The starting design is a helical minibinder of 79 residues, modelled against a YigZ family protein from Tissierellia. Its fourth helix lies along a strand and a helix of the target, and its third helix reaches the edge of that site.

Target sequence: MDIKPFKSVQSTEEFRYEIKKSVFLSEARMIQSEEDAEKFINYVKEKHPKATHHCYAYTFDVGGLREKAEDDGEPSGTAGLPILKALKMNELQNCMIVVTRYYGGIKLGAGGLTRAYMSSATGVIEYAGIRSFKTFYDIMINVGYDLYDIILNYINNAEIQILDTEFYEDIKVVVTVPEKTKDKFISDIADLTSGTAKTEIIKEVLR

Starting binder sequence: GVDLKKVLEEFLGVYEELKQNPEAFEEYVRYIGEEYTEEDIDMIFEEFFKYAEERGNEEMLDFLHYLLMKISVYKQKHQ

Modelled complex:
Amino acid sequence: MDIKPFKSVQSTEEFRYEIKKSVFLSEARMIQSEEDAEKFINYVKEKHPKATHHCYAYTFDVGGLREKAEDDGEPSGTAGLPILKALKMNELQNCMIVVTRYYGGIKLGAGGLTRAYMSSATGVIEYAGIRSFKTFYDIMINVGYDLYDIILNYINNAEIQILDTEFYEDIKVVVTVPEKTKDKFISDIADLTSGTAKTEIIKEVLR
Amino acid sequence: GVDLKKVLEEFLGVYEELKQNPEAFEEYVRYIGEEYTEEDIDMIFEEFFKYAEERGNEEMLDFLHYLLMKISVYKQKHQ
């Protein structure tokens, strides 16, 4: 099954949210399977073995949409669902958030608890950062030395990223181009070189 | 110590502006994060939450949780 462009967290960082003596420690991680989710929750449980709750939610769409919300002993609907809502409001996919709670001795009530889990999840998303993954094509251009500067000037003016350049009998330039502009890029290279440059798509990648 | 009543009255005085003005909101987050320790912030927000809870002000409770989260992110980024 193809993975569509998506947004997820940039890195896994622990975020701390404290309210009424309770401490909520959250981590977010990119996942692509239920096995990834299991490994992540086990890691968090080993990191925080004495915490009273390890609540979580995830969403991923690899081979079909899968979502889960887990309250792990908190009152029904007060932990997992708020975490899942935070993921959805931020339009994250292929992402899991675990929120570990150390009870502080002061009850928060169902409304306060729901809000604390929501804030912890939203906070870790903001703290870890959001990254977009979009379809790019890596394209190899074979061009003669006499036309290399023209191609390079075009690439720079179009703000296209060069990944590699190799100097042989001709010059091989590898660029990466967004899917939406791929066909125009190839056409422009052909026009600029009167068809003498060769272009080849060498990789389709999420960047 | 922190004069919790004064801090609450100052918050209430800017509350509507903080909801409407992103620059003011960001400056308030920075101000609270830099002016007060984590212990002070805990006491301040206990007072803020108490105020909103006593009045059944659900909108303010939502805002206070959002504000406290942003202050927490700010302080953790500046550790």

All structures and binding effects here are computed rather than measured, with a model rating each interface.

On helix 4, the binder's H65, L68 and M69 gather around the target's Y17, while S72, V73, Q76 and K77 cover a patch containing the target's F15 and Y127. Salt bridges flank this packing: binder E58 and D62 pair with target R115, and binder K70 with target E126. From helix 3, F49 and E53 meet the target's I19 and K20. Every substitution is in the binder, and each variant is compared with the working design, the best so far, which is initially the starting design.

The first variant is E58D/L68F. E58 forms a salt bridge with the target's R115, and L68 rests against the target's Y17. The variant scores far below the working design, and it has no reliable bound structure from which to read contacts. Either a shorter acid or a bulkier hydrophobic group could disturb the fit, and this pair cannot separate the two.

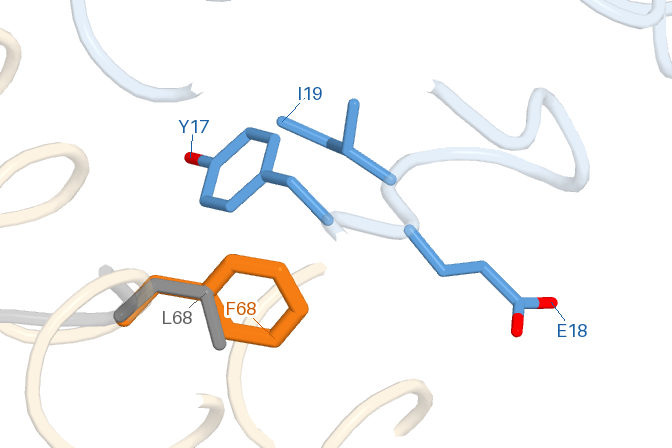
L68F laid onto the starting pose near target Y17, E18 and I19, with the old side chain gray, the new one orange and target residues blue. These views use one predicted model apiece and draw its polar contacts as dashes; a bond that most other predictions lack is treated as absent in the text.

In D42E/Q76Y, D42 on helix 3 has no consistent partner, whereas Q76 lies against the target's F15 and Y127 and hydrogen-bonds to the backbone of its R16. The predicted effect is strongly negative, leaving the binder's placement uncertain. Q76Y is the likelier cause, since tyrosine is larger and cannot reproduce an amide's hydrogen-bond geometry, but neither substitution is tested alone.

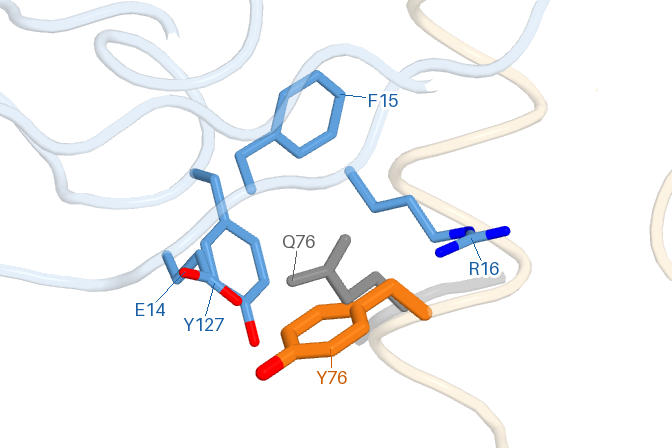
Q76Y overlaid on the starting pose, with target E14, F15, R16 and Y127.

V73Y changes a valine that sits against the target's F15 and G123. It is computed to be highly unfavorable, and no dependable pose emerges. Glycine has no side chain, so a neighboring helix can approach G123 closely, and a tyrosine ring probably needs more room than that approach leaves.

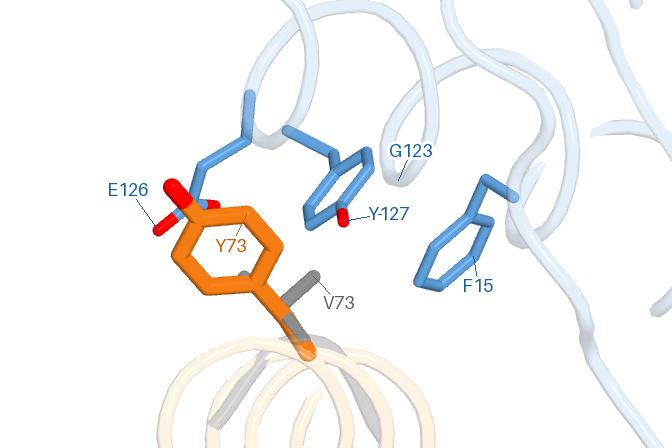
V73Y on the starting pose, among target F15, G123, E126 and Y127.

Next, L68F alone replaces the leucine beside the target's Y17. This variant scores far below the working design, again without a trustworthy complex. The substitution is therefore sufficient for a large loss without E58D. Both side chains are hydrophobic, which suggests that the difficulty is the size and shape of the rigid ring.

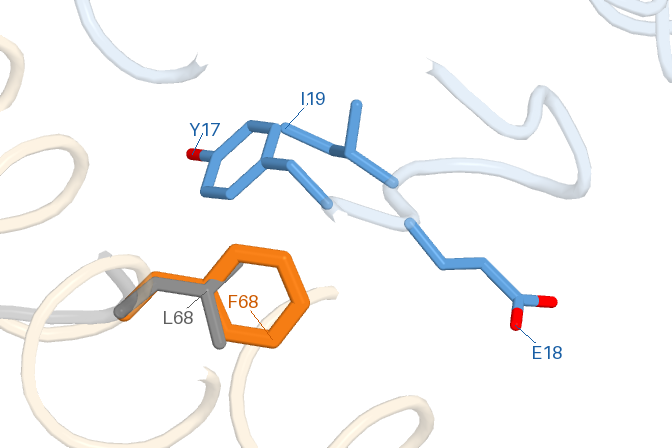
L68F placed on the starting pose beside target Y17, E18 and I19.

H65N/K77A alters two parts of helix 4. H65 hydrogen-bonds to the target's Y17 and leans on its R115, and K77 lies against its Y127. The predicted effect is large and negative, and the bound arrangement is unresolved. Asparagine offers less reach and surface than histidine, and alanine lacks lysine's long chain, so either change could remove useful contact.

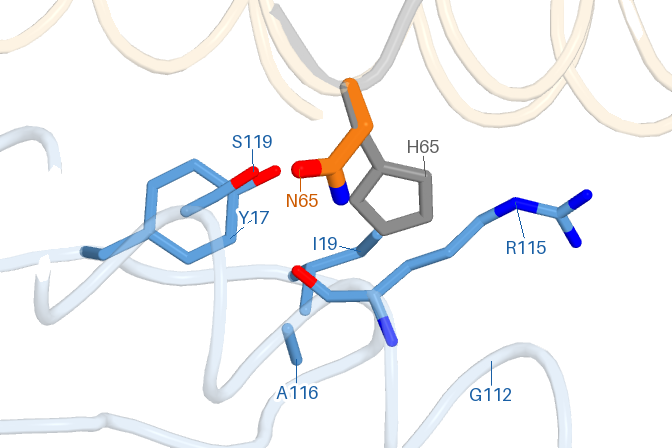
H65N on the starting pose, surrounded by target Y17, I19, R115, A116 and S119.

L61K/V73Y changes L61, which only grazes the target's R115, together with the valine facing the target's F15 and G123. The pair is computed to be very unfavorable and cannot be placed with confidence. A lysine might be repelled by R115, but V73Y alone already causes a large loss, so little can be concluded about L61K.

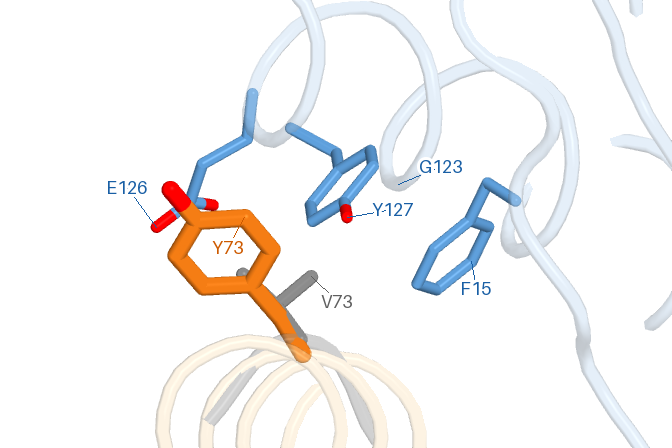
V73Y superimposed on the starting pose near target F15, G123, E126 and Y127.

L61Q replaces only that leucine at the fringe of the target's R115. It scores far below the working design and yields no reliable pose. So light a contact does not explain the result. Leucine may help support the binder's own helices or shelter the nearby salt bridges, roles that a polar amide would fill poorly.

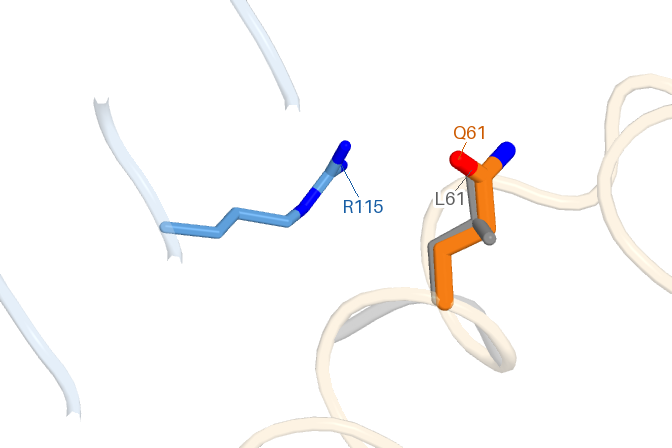
L61Q laid onto the starting pose next to target R115.

G56E/E58D combines a change at a loop glycine, which has no regular contact with the target, with shortening of the acid paired with target R115. The predicted effect is strongly negative, and the pose is again uncertain. Glycine permits backbone turns that other residues resist, so loop strain is plausible, though the shorter acid could also contribute. The starting design remains the working design.

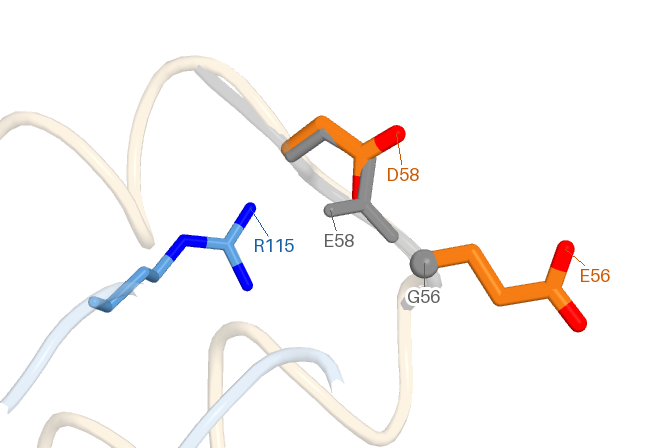
G56E and E58D overlaid on the starting pose, with target R115.

F49L/E53D acts on helix 3, where F49 contacts the target's I19 and E53 forms a salt bridge with its K20. This variant scores far above the working design and takes its place. L49 still meets I19, D53 has no stable partner, and the binder's L68 now reaches I19 as well. The smaller leucine may let both helices settle around that target side chain. The gain comes despite a lost salt bridge, although it cannot be assigned to either substitution alone.

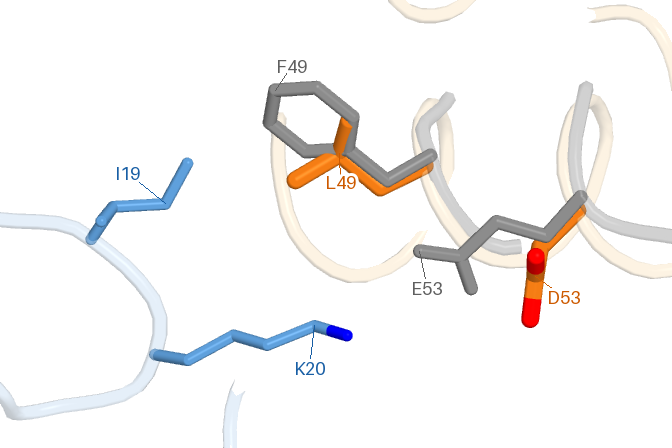
F49L and E53D beside target I19 and K20.

With F49L/E53D carried forward, L68F replaces a leucine that touches both Y17 and I19 of the target. The change is computed to be unfavorable. F68 only brushes Y17 and loses I19, while the binder's F45 comes into contact with both. As in the starting background, the ring appears to fit less well than leucine, and the new F45 contacts do not seem to compensate.

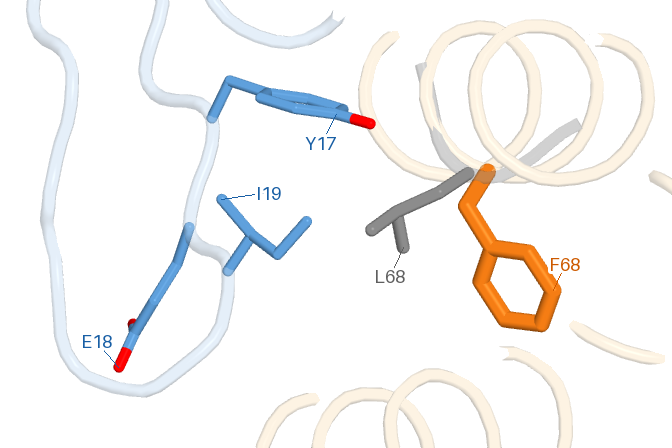
L68F with target Y17, E18 and I19.

In D42R/K77A, the original D42 now lies near the target's E18, which shares its negative charge, and K77 rests on the target's Y127. The predicted effect is about neutral, and the variant is not kept. R42 lies against E18 and forms a salt bridge with it, while A77 scarcely reaches Y127. Elsewhere, binder D53 pairs with target K20 and binder Q76 hydrogen-bonds to the backbone of target E14, but K70 and Q76 lose their packing against target E126 and R16, respectively. Gains and losses may cancel, or both substitutions may matter little.

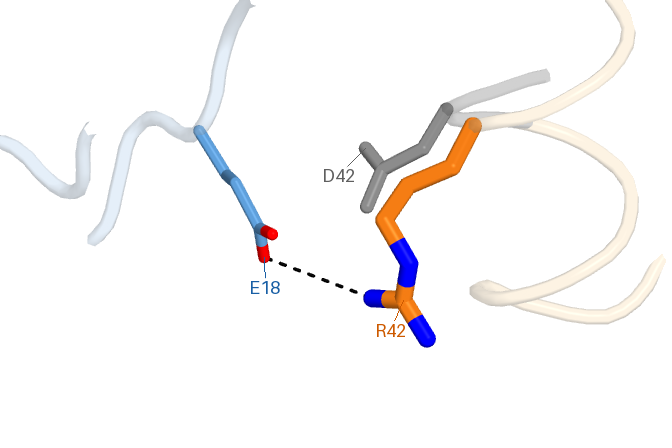
D42R next to target E18.

M69R changes a central methionine that spans the target's Y17, S119, T122, G123 and E126. It scores below the working design. Arginine keeps S119, T122 and G123 and makes a salt bridge with E126, but loses Y17. The binder's H65, V73 and Q76 also give up contacts with target S119, G123 and R16, respectively, although Q76 gains a hydrogen bond to the backbone of target E14. This spot probably suits a flexible nonpolar chain better than a charge, even one that finds a partner.

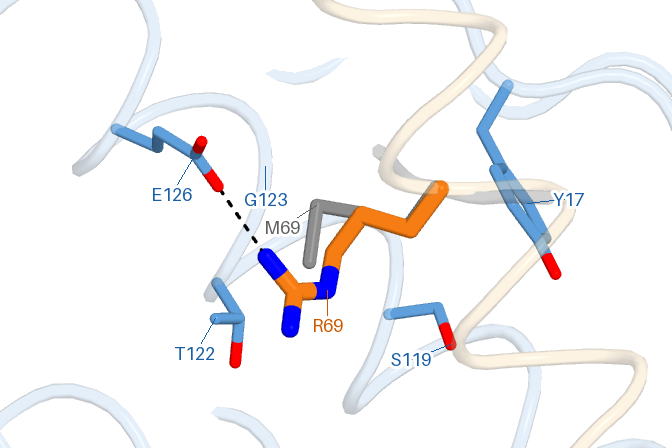
M69R among target Y17, S119, T122, G123 and E126.

E58D by itself shortens the glutamate that pairs with the target's R115. The variant scores about level with the working design, which stays as it is. Aspartate retains the salt bridge, presumably because the long arginine side chain can adjust. This casts suspicion on G56E in the earlier pair, though the background has since changed.

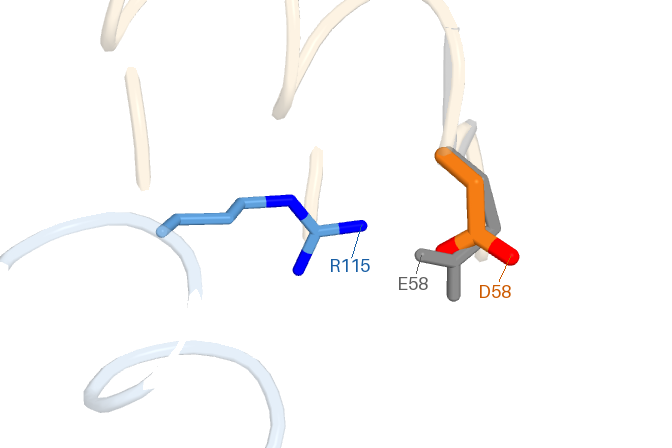
E58D facing target R115.

D42Q replaces the aspartate lying close to the target's acidic E18. The substitution is computed to be favorable and joins F49L/E53D in the working design. Q42 rests against E18 and hydrogen-bonds to its backbone. A neutral amide likely helps in two ways, by removing charge repulsion and by supplying a hydrogen bond to the exposed strand.

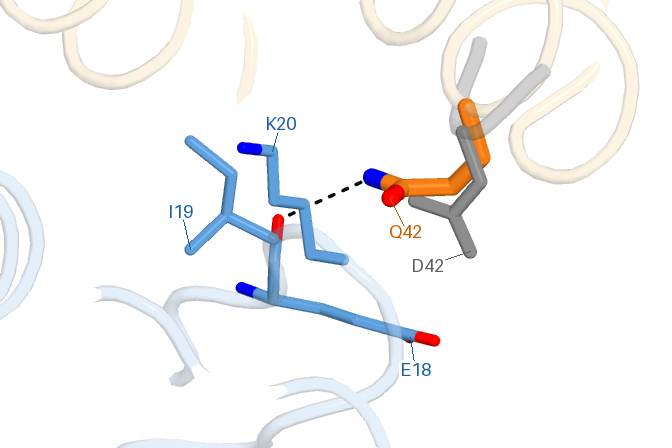
D42Q alongside target E18, I19 and K20.

K70A trims a lysine that both lies against the target's E126 and forms a salt bridge with it. Predicted binding is essentially unchanged, and K70 is retained. Alanine makes no lasting contact with the target. A salt bridge exposed to water often contributes little, because both charges are well solvated when apart, and that may be the case here.

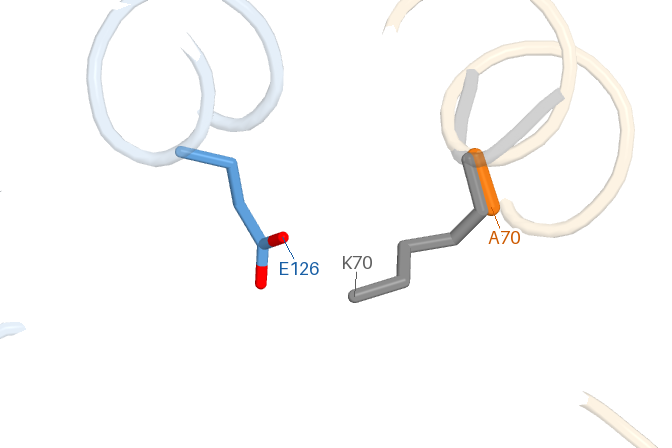
K70A opposite target E126.

In the working design carrying Q42, E58D again shortens the acid bridged to the target's R115. It is computed to be roughly neutral and is not adopted. D58 keeps the bridge, which suggests that side-chain length matters little here once F49L/E53D is present.

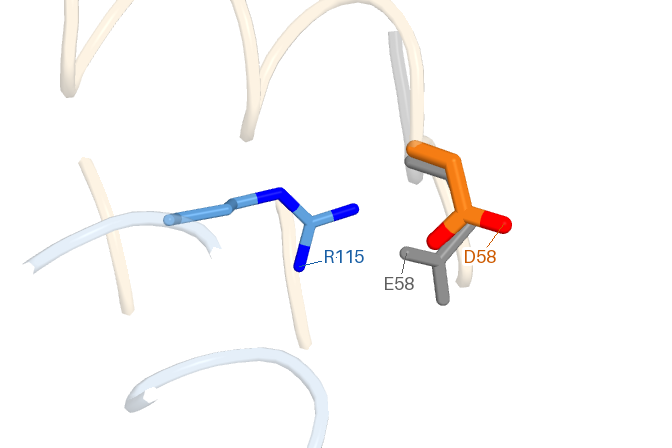
E58D shown with target R115.

The best design overall is D42Q/F49L/E53D, which scores far above the starting design and has a confidently predicted interface.

Final binder sequence: GVDLKKVLEEFLGVYEELKQNPEAFEEYVRYIGEEYTEEDIQMIFEEFLKYADERGNEEMLDFLHYLLMKISVYKQKHQ

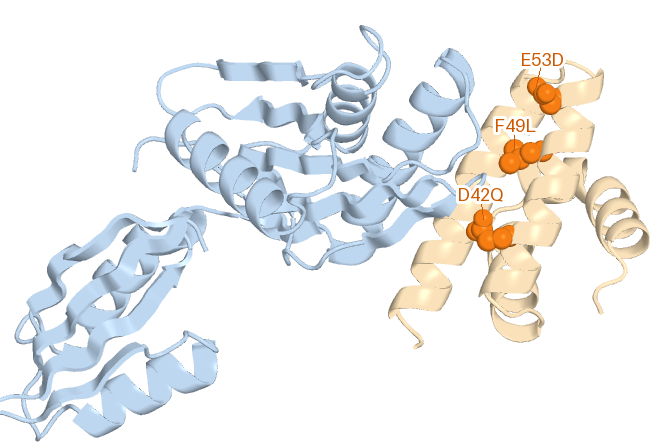
The whole final complex, with the target pale blue, the binder pale orange and the side chains that differ from the start as orange spheres.

The predictions favor a binder whose helix 4 fits closely between the target's strand and helix, using nonpolar side chains of moderate size. These are leucine at 68 against target Y17 and I19, methionine at 69 across target Y17, S119, T122 and G123, and valine at 73 against target F15 and G123. Leucine is also preferred to glutamine at 61, beside target R115. The binder's H65 and Q76 add hydrogen bonds to the strand and appear worth keeping, although each is changed only as part of a pair.

On helix 3, the predictions favor a neutral glutamine at 42 beside target E18, and leucine at 49 against target I19 together with aspartate at 53. The flanking charges look more tolerant: in the improved designs, either acid at 58 can join D62 in pairing with target R115, and the lysine at 70 is dispensable. The changes predicted to weaken binding, and so the ones to avoid, are aromatic bulk at 68 or 73, arginine at 69 and a polar amide at 61.